Side-chain replacements in an antibody Fv directed at RelE

The starting design is an antibody Fv, a pair of heavy and light variable domains, modelled against the addiction module toxin RelE from the Parcubacteria group. All structures and binding effects described here are computed, not measured.

Target sequence: MYRVVLSRRYKTALKRFSRHKNFDQQLLENIVDTLARGESLLPKHHDHQLTGESQEYRECHVKNNILLMYQKHEDILLLLLVDLGTHDDLFR

Starting design: VH: QVQLVQSGAEVKKPGASVKVSCKASGYISLLSSINWVRQAPGQGLEWMGWIGFGDGLTDYAQKVQGRVTMTADTSTSTAYMDLRSLRSDDTAVYYCARYSFLSPHQNFAVWGQGTTVTVSS VL: DIVMTQTPLSLSVTPGQPASISCKSSQSLVDDDGDTLLYWYLQKPGQPPQLLIYEASNRASGVPDRFSGSGSGTDFTLKISRVEAEDVGIYYCMQTLEKHYTFGQGTKVEIK

This is the structural model for those sequences.
């Protein structure tokens, strides 16, 4: 099972989104648990490696255009949660 | 939204044991812990320990070390607190509360309703 | 264990007047990310505790804006700008910097 580490950006974003009644925090927690177990996400989450300058990161879809950006370091079994938000939030 | 529902009130004699359950109604992350907090009549809150829901690791307050065992069953989303060798000063309301590693700003925002344990001779 | 000390232990307040509760920790509650891991709870009569303030100064969802938290390092304050009847109960500070979580002794707030 991967050891999960939270970035400052992730924590700040989560505080903002957790105030919104349409944010599905339980789904986000399920996604992170799945990733931490080393398991594949369901196809609807569109989990994929980013390209170009962001190729060190992966992203997956949570819900309502909210994306989770993360890194998975398989050699040390570390899952870093990098950011949470819309595409514009992540790549502005 | 997670709700924590605890087992019912218990009346015990000194020297007996009690096992209190805490069931989550809704998804609870494997990166969560269930913390047990008790409150003796007219007294403040006393943290007793926690159990990690996914890894089963525990840490106990020194005052109850050696007398308490905390367990979790992920298949039923239920945590248990077993307190042995009961004394009259273990009379208290026992609460479970959720700590979520993934949501630190919401820690101990979700509590069970409490379980009254009465220890009398 | 981190010791949390609240003062006063009891407070009797005329309705509509302000109230202030102090909490002091035996060591700094600032973590490596610069977050202050101090929380405030209200326990109304017959109820489990409810979260009021997280990370020293942030109101939890649904908490009225008459509640405010402040402080840094080791000295913290919860203020109620105008006490209402529904605010009666016992207020606790709690730290989560160390895994052996600890509470202050509690401050009982009553209406006189």
């Amino acid at each position: 099972m991967y050891r999960v580490v939270l970035s400052r950006r992730y924590k700040t974003a989560l505080k903002r989104f957790s105030r919104h009644k349409n944010f599905d925090q339980q789904l986000l927690e399920n996604i992170v648990d799945t990733l931490a177990r080393g398991e594949s996400l369901l196809p609807k989450h569109h989990d994929h490696q980013l390209t170009g300058e962001s190729q060190e990161y992966r992203e997956c879809h949570v819900k309502n255009n909210i994306l989770l950006m993360y890194q998975k370091h398989e050699d040390i079994l570390l899952l870093l949660l990098v950011d949470l938000g819309t595409h514009d939030d992540l790549f502005r | 939204q997670v709700q924590l529902v605890q087992s019912g009130a218990e009346v015990k004699k000194p020297g007996a044991s009690v096992k209190v359950s805490c069931k989550a109604s809704g998804y609870i992350s494997l990166l969560s812990s269930i913390n047990w907090v008790r409150q003796a009549p007219g007294q403040g809150l006393e943290w007793m320990g926690w159990i990690g829901f996914g890894d089963g690791l525990t840490d106990y307050a020194q005052k109850v070390q050696g007398r308490v065992t905390m367990t979790a069953d992920t298949s039923t989303s239920t945590a248990y607190m077993d307190l042995r060798s009961l004394r009259s000063d273990d009379t208290a309301v026992y609460y479970c509360a959720r700590y979520s590693f993934l949501s630190p700003h919401q820690n101990f925002a979700v509590w069970g309703q409490g379980t009254t344990v009465t220890v009398s001779s | 264990d981190i010791v949390m000390t609240q003062t006063p232990l009891s407070l009797s307040v005329t309705p509509g007047q302000p109230a202030s509760i102090s909490c002091k920790s035996s060591q700094s509650l600032v973590d490596d990310d610069g977050d202050t891991l101090l929380y405030w709870y209200l326990q109304k009569p017959g109820q489990p505790p409810q979260l009021l303030i997280y990370e020293a100064s942030n109101r939890a969802s649904g908490v009225p804006d008459r509640f405010s938290g402040s402080g840094s390092g080791t000295d913290f304050t919860l203020k109620i700008s105008r006490v209402e009847a529904e605010d009666v109960g016992i207020y606790y500070c709690m730290q989560t910097l160390e895994k052996h979580y600890t509470f202050g002794q509690g401050t009982k707030v009553e209406i006189k």

Residues are numbered sequentially along each chain, not by an antibody scheme. Heavy CDR-H1 lies along the target helix carrying Glu29 and Asp33. Heavy CDR-H3 reaches from that helix to target strand residues Val4 and Leu6 and to another helix carrying Leu14 and Ser18. Acidic light chain residues pair with target Arg8, Lys11 and Lys15. This design is the current lead until a variant surpasses it.

Bearing heavy Gly26Tyr/Leu102Glu, the binder is predicted to bind much less strongly. Heavy Tyr26 rests on target Gln26, which glycine only grazes. In CDR-H3, heavy Glu102 still lies against target Glu29 and Val32, but loses leucine's backbone hydrogen bond to Tyr10 and brings negative charge near Glu29 and Asp33. Repulsion is a likely cause, although the two replacements are not tested separately.

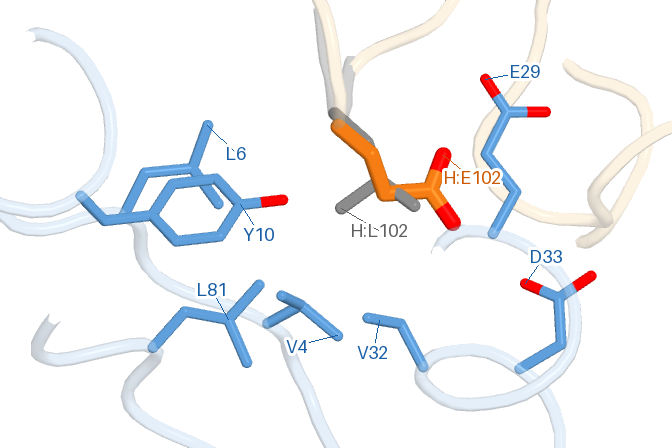
Heavy Leu102Glu is shown near target Tyr10, Glu29, Val32 and Asp33, with the old side chain gray, the new one orange and target residues blue. The close-ups each come from a single predicted structure, whose polar contacts are dashed; the discussion ignores those that don't recur across predictions.

For heavy Leu30Ala/Gln106Ala with light Asp33Phe, the computed verdict is weaker binding. Heavy Ala30 keeps a backbone hydrogen bond but gives up packing against target Asp33 and Arg37, and heavy Ala106 loses the hydrogen bond to target Gln25. Light Phe33 forfeits a salt bridge to target Lys11 and a backbone hydrogen bond to Arg8. Any of these losses could contribute.

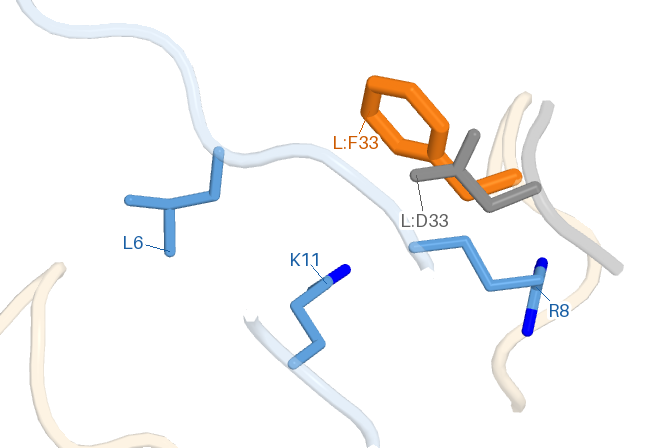
Light Asp33Phe is shown with target Leu6, Arg8 and Lys11.

With heavy Phe101Ile and light Asp35Asn/Tyr54Arg introduced, predicted affinity falls. Heavy Ile101 scarcely reaches target Val4 and Leu6, where phenylalanine packs. Light Asn35 trades salt bridges to target Arg8 and Lys11 for a hydrogen bond to Lys15, while light framework Arg54 loses tyrosine's contact with that lysine. Making the light chain more positive probably suits this basic patch poorly.

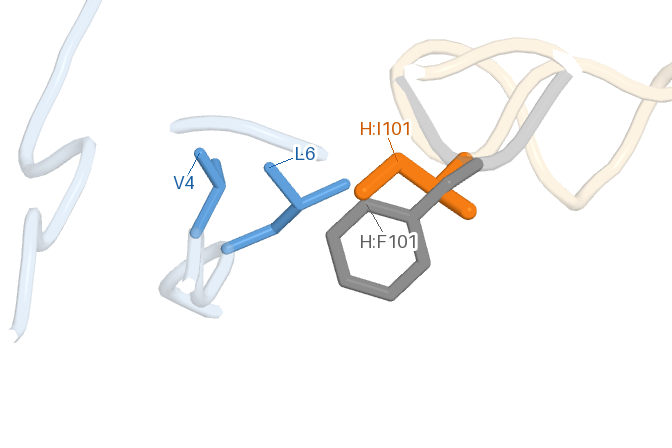
Heavy Phe101Ile is shown with target Val4 and Leu6.

The binder bearing heavy Ser100Asn/Leu102Asp is expected to engage the target far less tightly than the current lead. The variant cannot be placed reliably, so its contacts are unknown. Both original residues lie near target Glu29, and aspartate at heavy position 102 may meet the same repulsion proposed for glutamate.

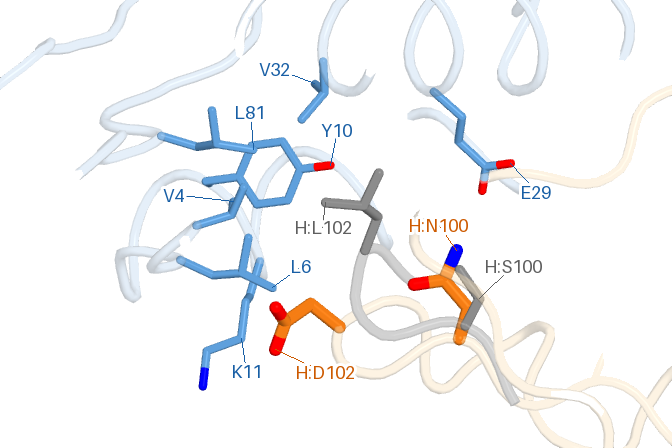
Heavy Ser100Asn/Leu102Asp is laid onto the earlier design's pose near target Tyr10, Glu29 and Val32.

Bearing heavy Leu57Ile/Gln106Arg, the binder is predicted to bind less strongly. Heavy position 57, in CDR-H2, makes no lasting contact in either form. Heavy Arg106 exchanges the hydrogen bond to target Gln25 for a positive charge beside Lys15. Other CDR-H3 contacts shift, with heavy Ser103 losing its bonds to target Gln25 and Glu29, which suggests a disturbed loop.

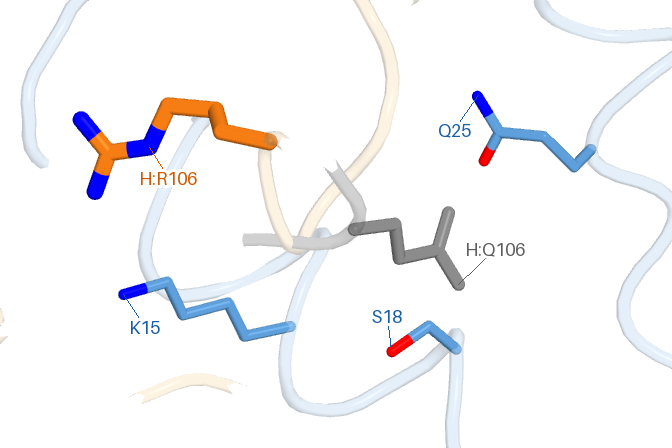
Heavy Gln106Arg is shown with target Lys15, Ser18 and Gln25.

For heavy Phe101Ala, the computed effect on binding is about neutral, and the current lead stays. Removing the ring gives up packing against target Val4 and Leu6, leaving only a glancing contact with Leu6. A prominent hydrophobic contact can apparently contribute little, so the earlier loss involving heavy Phe101Ile more likely comes from its light chain partners.

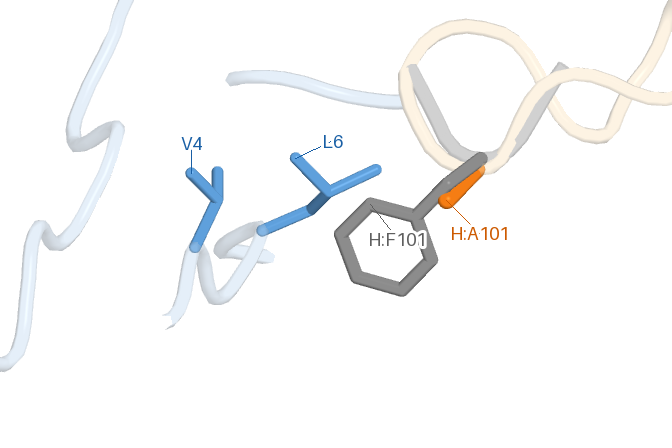
Heavy Phe101Ala is shown with target Val4 and Leu6.

With heavy His105Ser introduced, modelled affinity drops. This CDR-H3 histidine lies against target Leu14 and Lys15 and hydrogen bonds to Ser18, whereas serine only brushes Ser18. A new salt bridge from light Asp35 to target Lys15 evidently does not compensate.

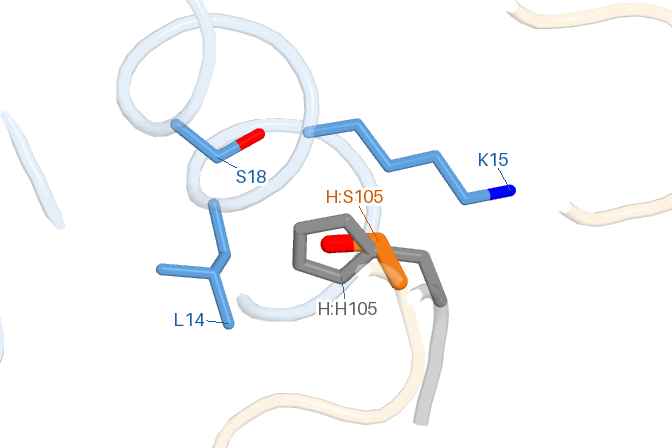
Heavy His105Ser is shown with target Leu14, Lys15 and Ser18.

The binder bearing heavy Leu30Ile is predicted to engage the target more tightly and becomes the current lead. This CDR-H1 residue keeps its packing and backbone hydrogen bond with target Asp33, but now touches Met1 in place of Arg37. Isoleucine branches closer to the backbone, and that shape may fit this surface better.

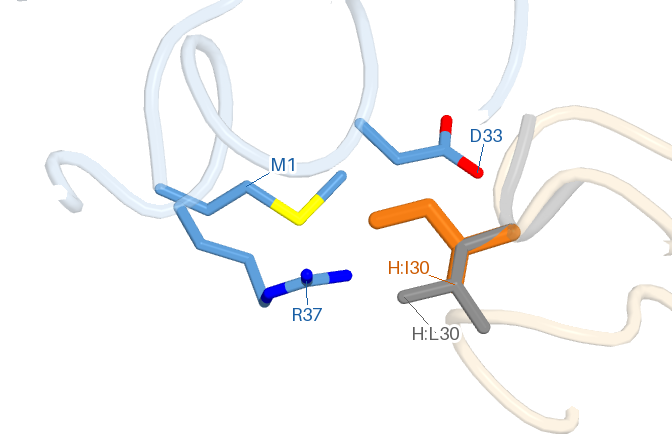
Heavy Leu30Ile is shown with target Met1, Asp33 and Arg37.

Bearing heavy Gln106Leu, the binder is expected to bind less strongly than the current lead. Leucine cannot reproduce the amide's hydrogen bond to target Gln25 and only skims Ser18 and Gln25. A polar contact seems to be lost without useful packing in return.

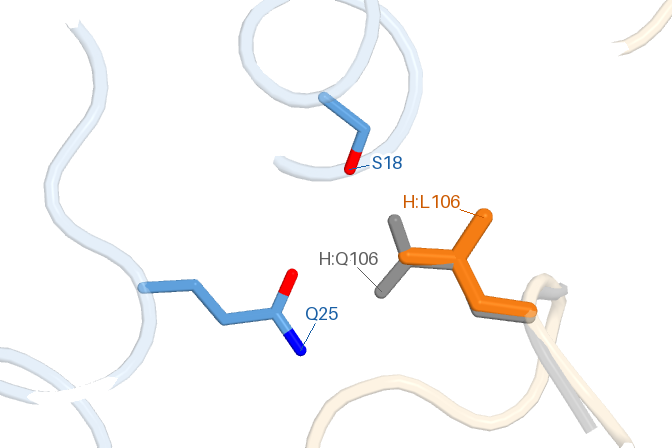
Heavy Gln106Leu is shown with target Ser18 and Gln25.

The pairing of heavy His105Gln with light Gly34Gln is computed to destabilize binding. Heavy Gln105 still meets target Leu14, but leaves Lys15 and hydrogen bonds to Gln25 instead of Ser18. Heavy Gln106 loses its own bond to target Gln25, perhaps through competition, and heavy Pro104 comes away from target Leu6. Light Gln34 gains only a faint contact with target Arg8.

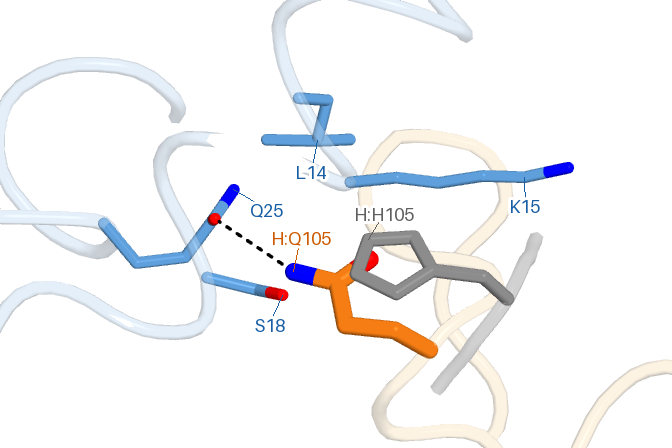
Heavy His105Gln is shown with target Leu14, Lys15, Ser18 and Gln25.

With heavy Gly26Asn/Arg98Glu/Ser103Val introduced, predicted affinity rises, and all three replacements join the current lead. Heavy Asn26 adds packing and a hydrogen bond to target Gln26. Heavy Val103 exchanges serine's bond to target Gln25 for packing against Leu14, Phe23 and Gln25, a partly hydrophobic surface. Against this, heavy Glu98 turns a salt bridge with target Glu29 into a meeting of like charges, and heavy Gln106 loses its hydrogen bond. The gains presumably outweigh these costs, but no single replacement can take the credit.

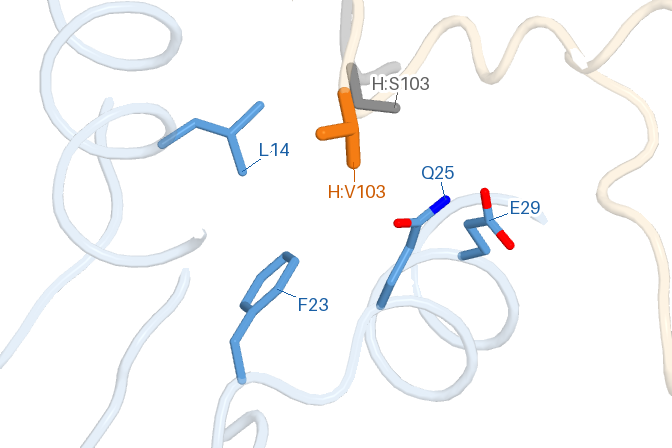
Heavy Ser103Val is shown with target Leu14, Phe23, Gln25 and Glu29.

The binder bearing heavy Leu102Tyr and light Gly34Pro is modelled to engage the target far less tightly than the current lead. Tyrosine keeps leucine's contacts and adds packing and a hydrogen bond to target Asp33, while light position 34 remains marginal to target Arg8. These contacts do not explain the loss. Crowding by the ring or loop strain from proline is possible.

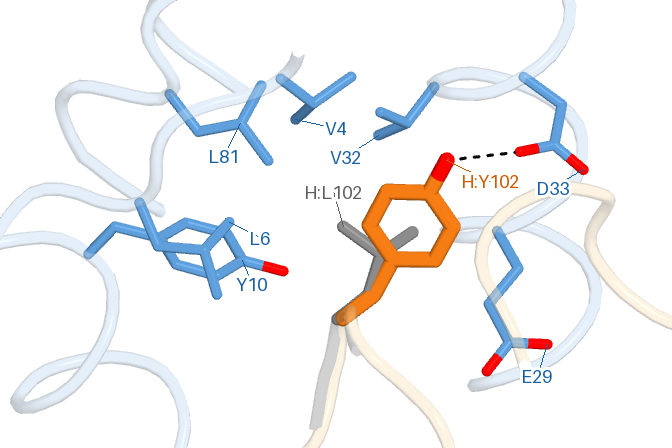
Heavy Leu102Tyr is shown with target Tyr10, Glu29, Val32 and Asp33.

Bearing heavy Ser29Asn, the binder is predicted to bind much less strongly. In CDR-H1, asparagine retains serine's contacts with target Glu29 and Asp33 and adds a hydrogen bond to the Glu29 backbone. Elsewhere, light Asp33 loses a salt bridge to target Arg8. This hardly accounts for so large a drop, and the site may simply favor a smaller side chain.

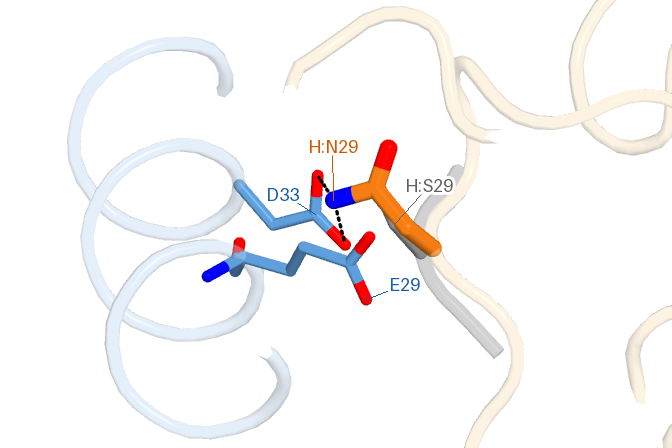
Heavy Ser29Asn is shown with target Glu29 and Asp33.

For heavy Leu31His/His105Thr, the computed verdict is stronger binding, and both replacements are kept. Heavy His31 preserves packing against target Val4 and adds a hydrogen bond to Asp33. Heavy Thr105 retains histidine's contacts with target Leu14, Lys15 and Ser18, plausibly helped by the methyl group that serine lacks. Nearby, heavy Leu102, Val103 and Gln106 all gain packing. The share of each replacement is unresolved.

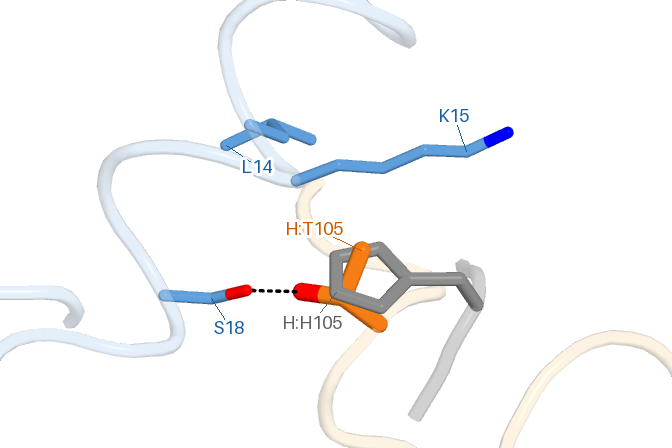
Heavy His105Thr is shown with target Leu14, Lys15 and Ser18.

With heavy Ile30Ala/Leu102Tyr/Val103Tyr introduced, predicted affinity falls sharply. Heavy Ala30 loses packing against target Met1 and Asp33. Heavy Tyr102 again adds contacts with target Asp33, while heavy Tyr103 lacks valine's contact with target Glu29. Heavy His31 also leaves target Val4, and light Asp35 switches from target Lys11 to Lys15. Adjacent rings may be too bulky here, though their effect cannot be separated from the alanine's.

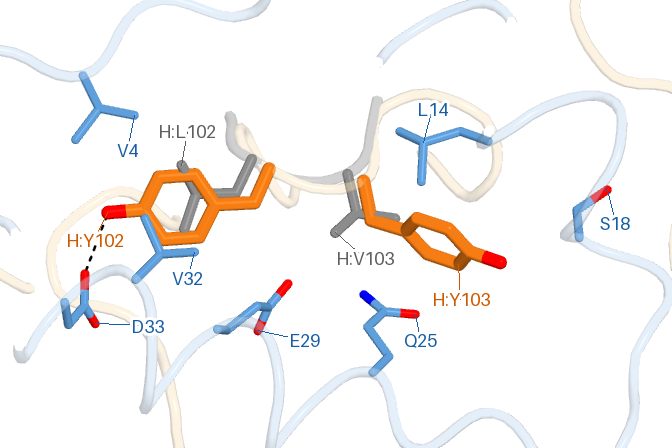
Heavy Leu102Tyr/Val103Tyr is shown with target Val4, Leu14, Gln25, Glu29, Val32 and Asp33.

The best design overall carries heavy Gly26Asn/Leu30Ile/Leu31His/Arg98Glu/Ser103Val/His105Thr and an unchanged light chain. It is predicted to bind far better than the starting design, with a confidently modelled interface.

Final design: VH: QVQLVQSGAEVKKPGASVKVSCKASNYISIHSSINWVRQAPGQGLEWMGWIGFGDGLTDYAQKVQGRVTMTADTSTSTAYMDLRSLRSDDTAVYYCAEYSFLVPTQNFAVWGQGTTVTVSS VL: DIVMTQTPLSLSVTPGQPASISCKSSQSLVDDDGDTLLYWYLQKPGQPPQLLIYEASNRASGVPDRFSGSGSGTDFTLKISRVEAEDVGIYYCMQTLEKHYTFGQGTKVEIK

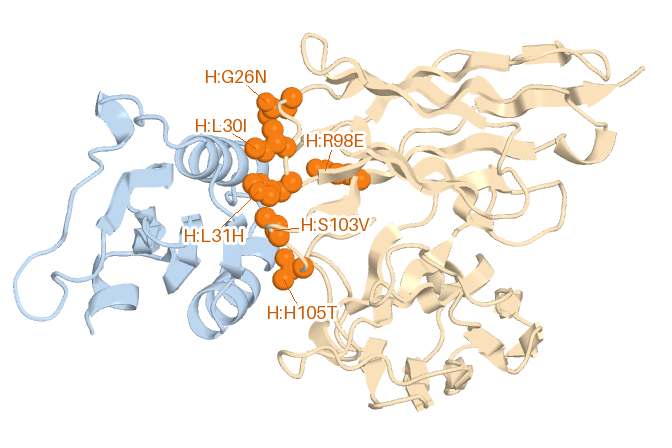
The final complex is shown with the target pale blue, the binder pale orange and side chains that differ from the start as orange spheres.

Against this target, the predictions favor compact side chains in heavy CDR-H3: leucine at 102 against target Val4, Glu29 and Val32, valine at 103 against target Leu14 and Phe23, and threonine or histidine at 105 to combine packing with a hydrogen bond to target Ser18. Glutamine remains preferred at heavy 106, whereas the ring at heavy 101 appears dispensable. Around target Asp33, they favor a small heavy Ser29 and a branched heavy Ile30. Heavy Asn26 and His31, like Val103 and Thr105, are supported only in combination, and heavy Glu98 may merely be tolerated.

The predictions also favor keeping light Asp33 and Asp35 acidic opposite target Arg8 and Lys11. They argue against asparagine at heavy 29, serine at heavy 105 and leucine at heavy 106. On the evidence of combined replacements, they also disfavor acids or tyrosine at heavy 102, alanine at heavy 30 and added positive charge near target Lys15.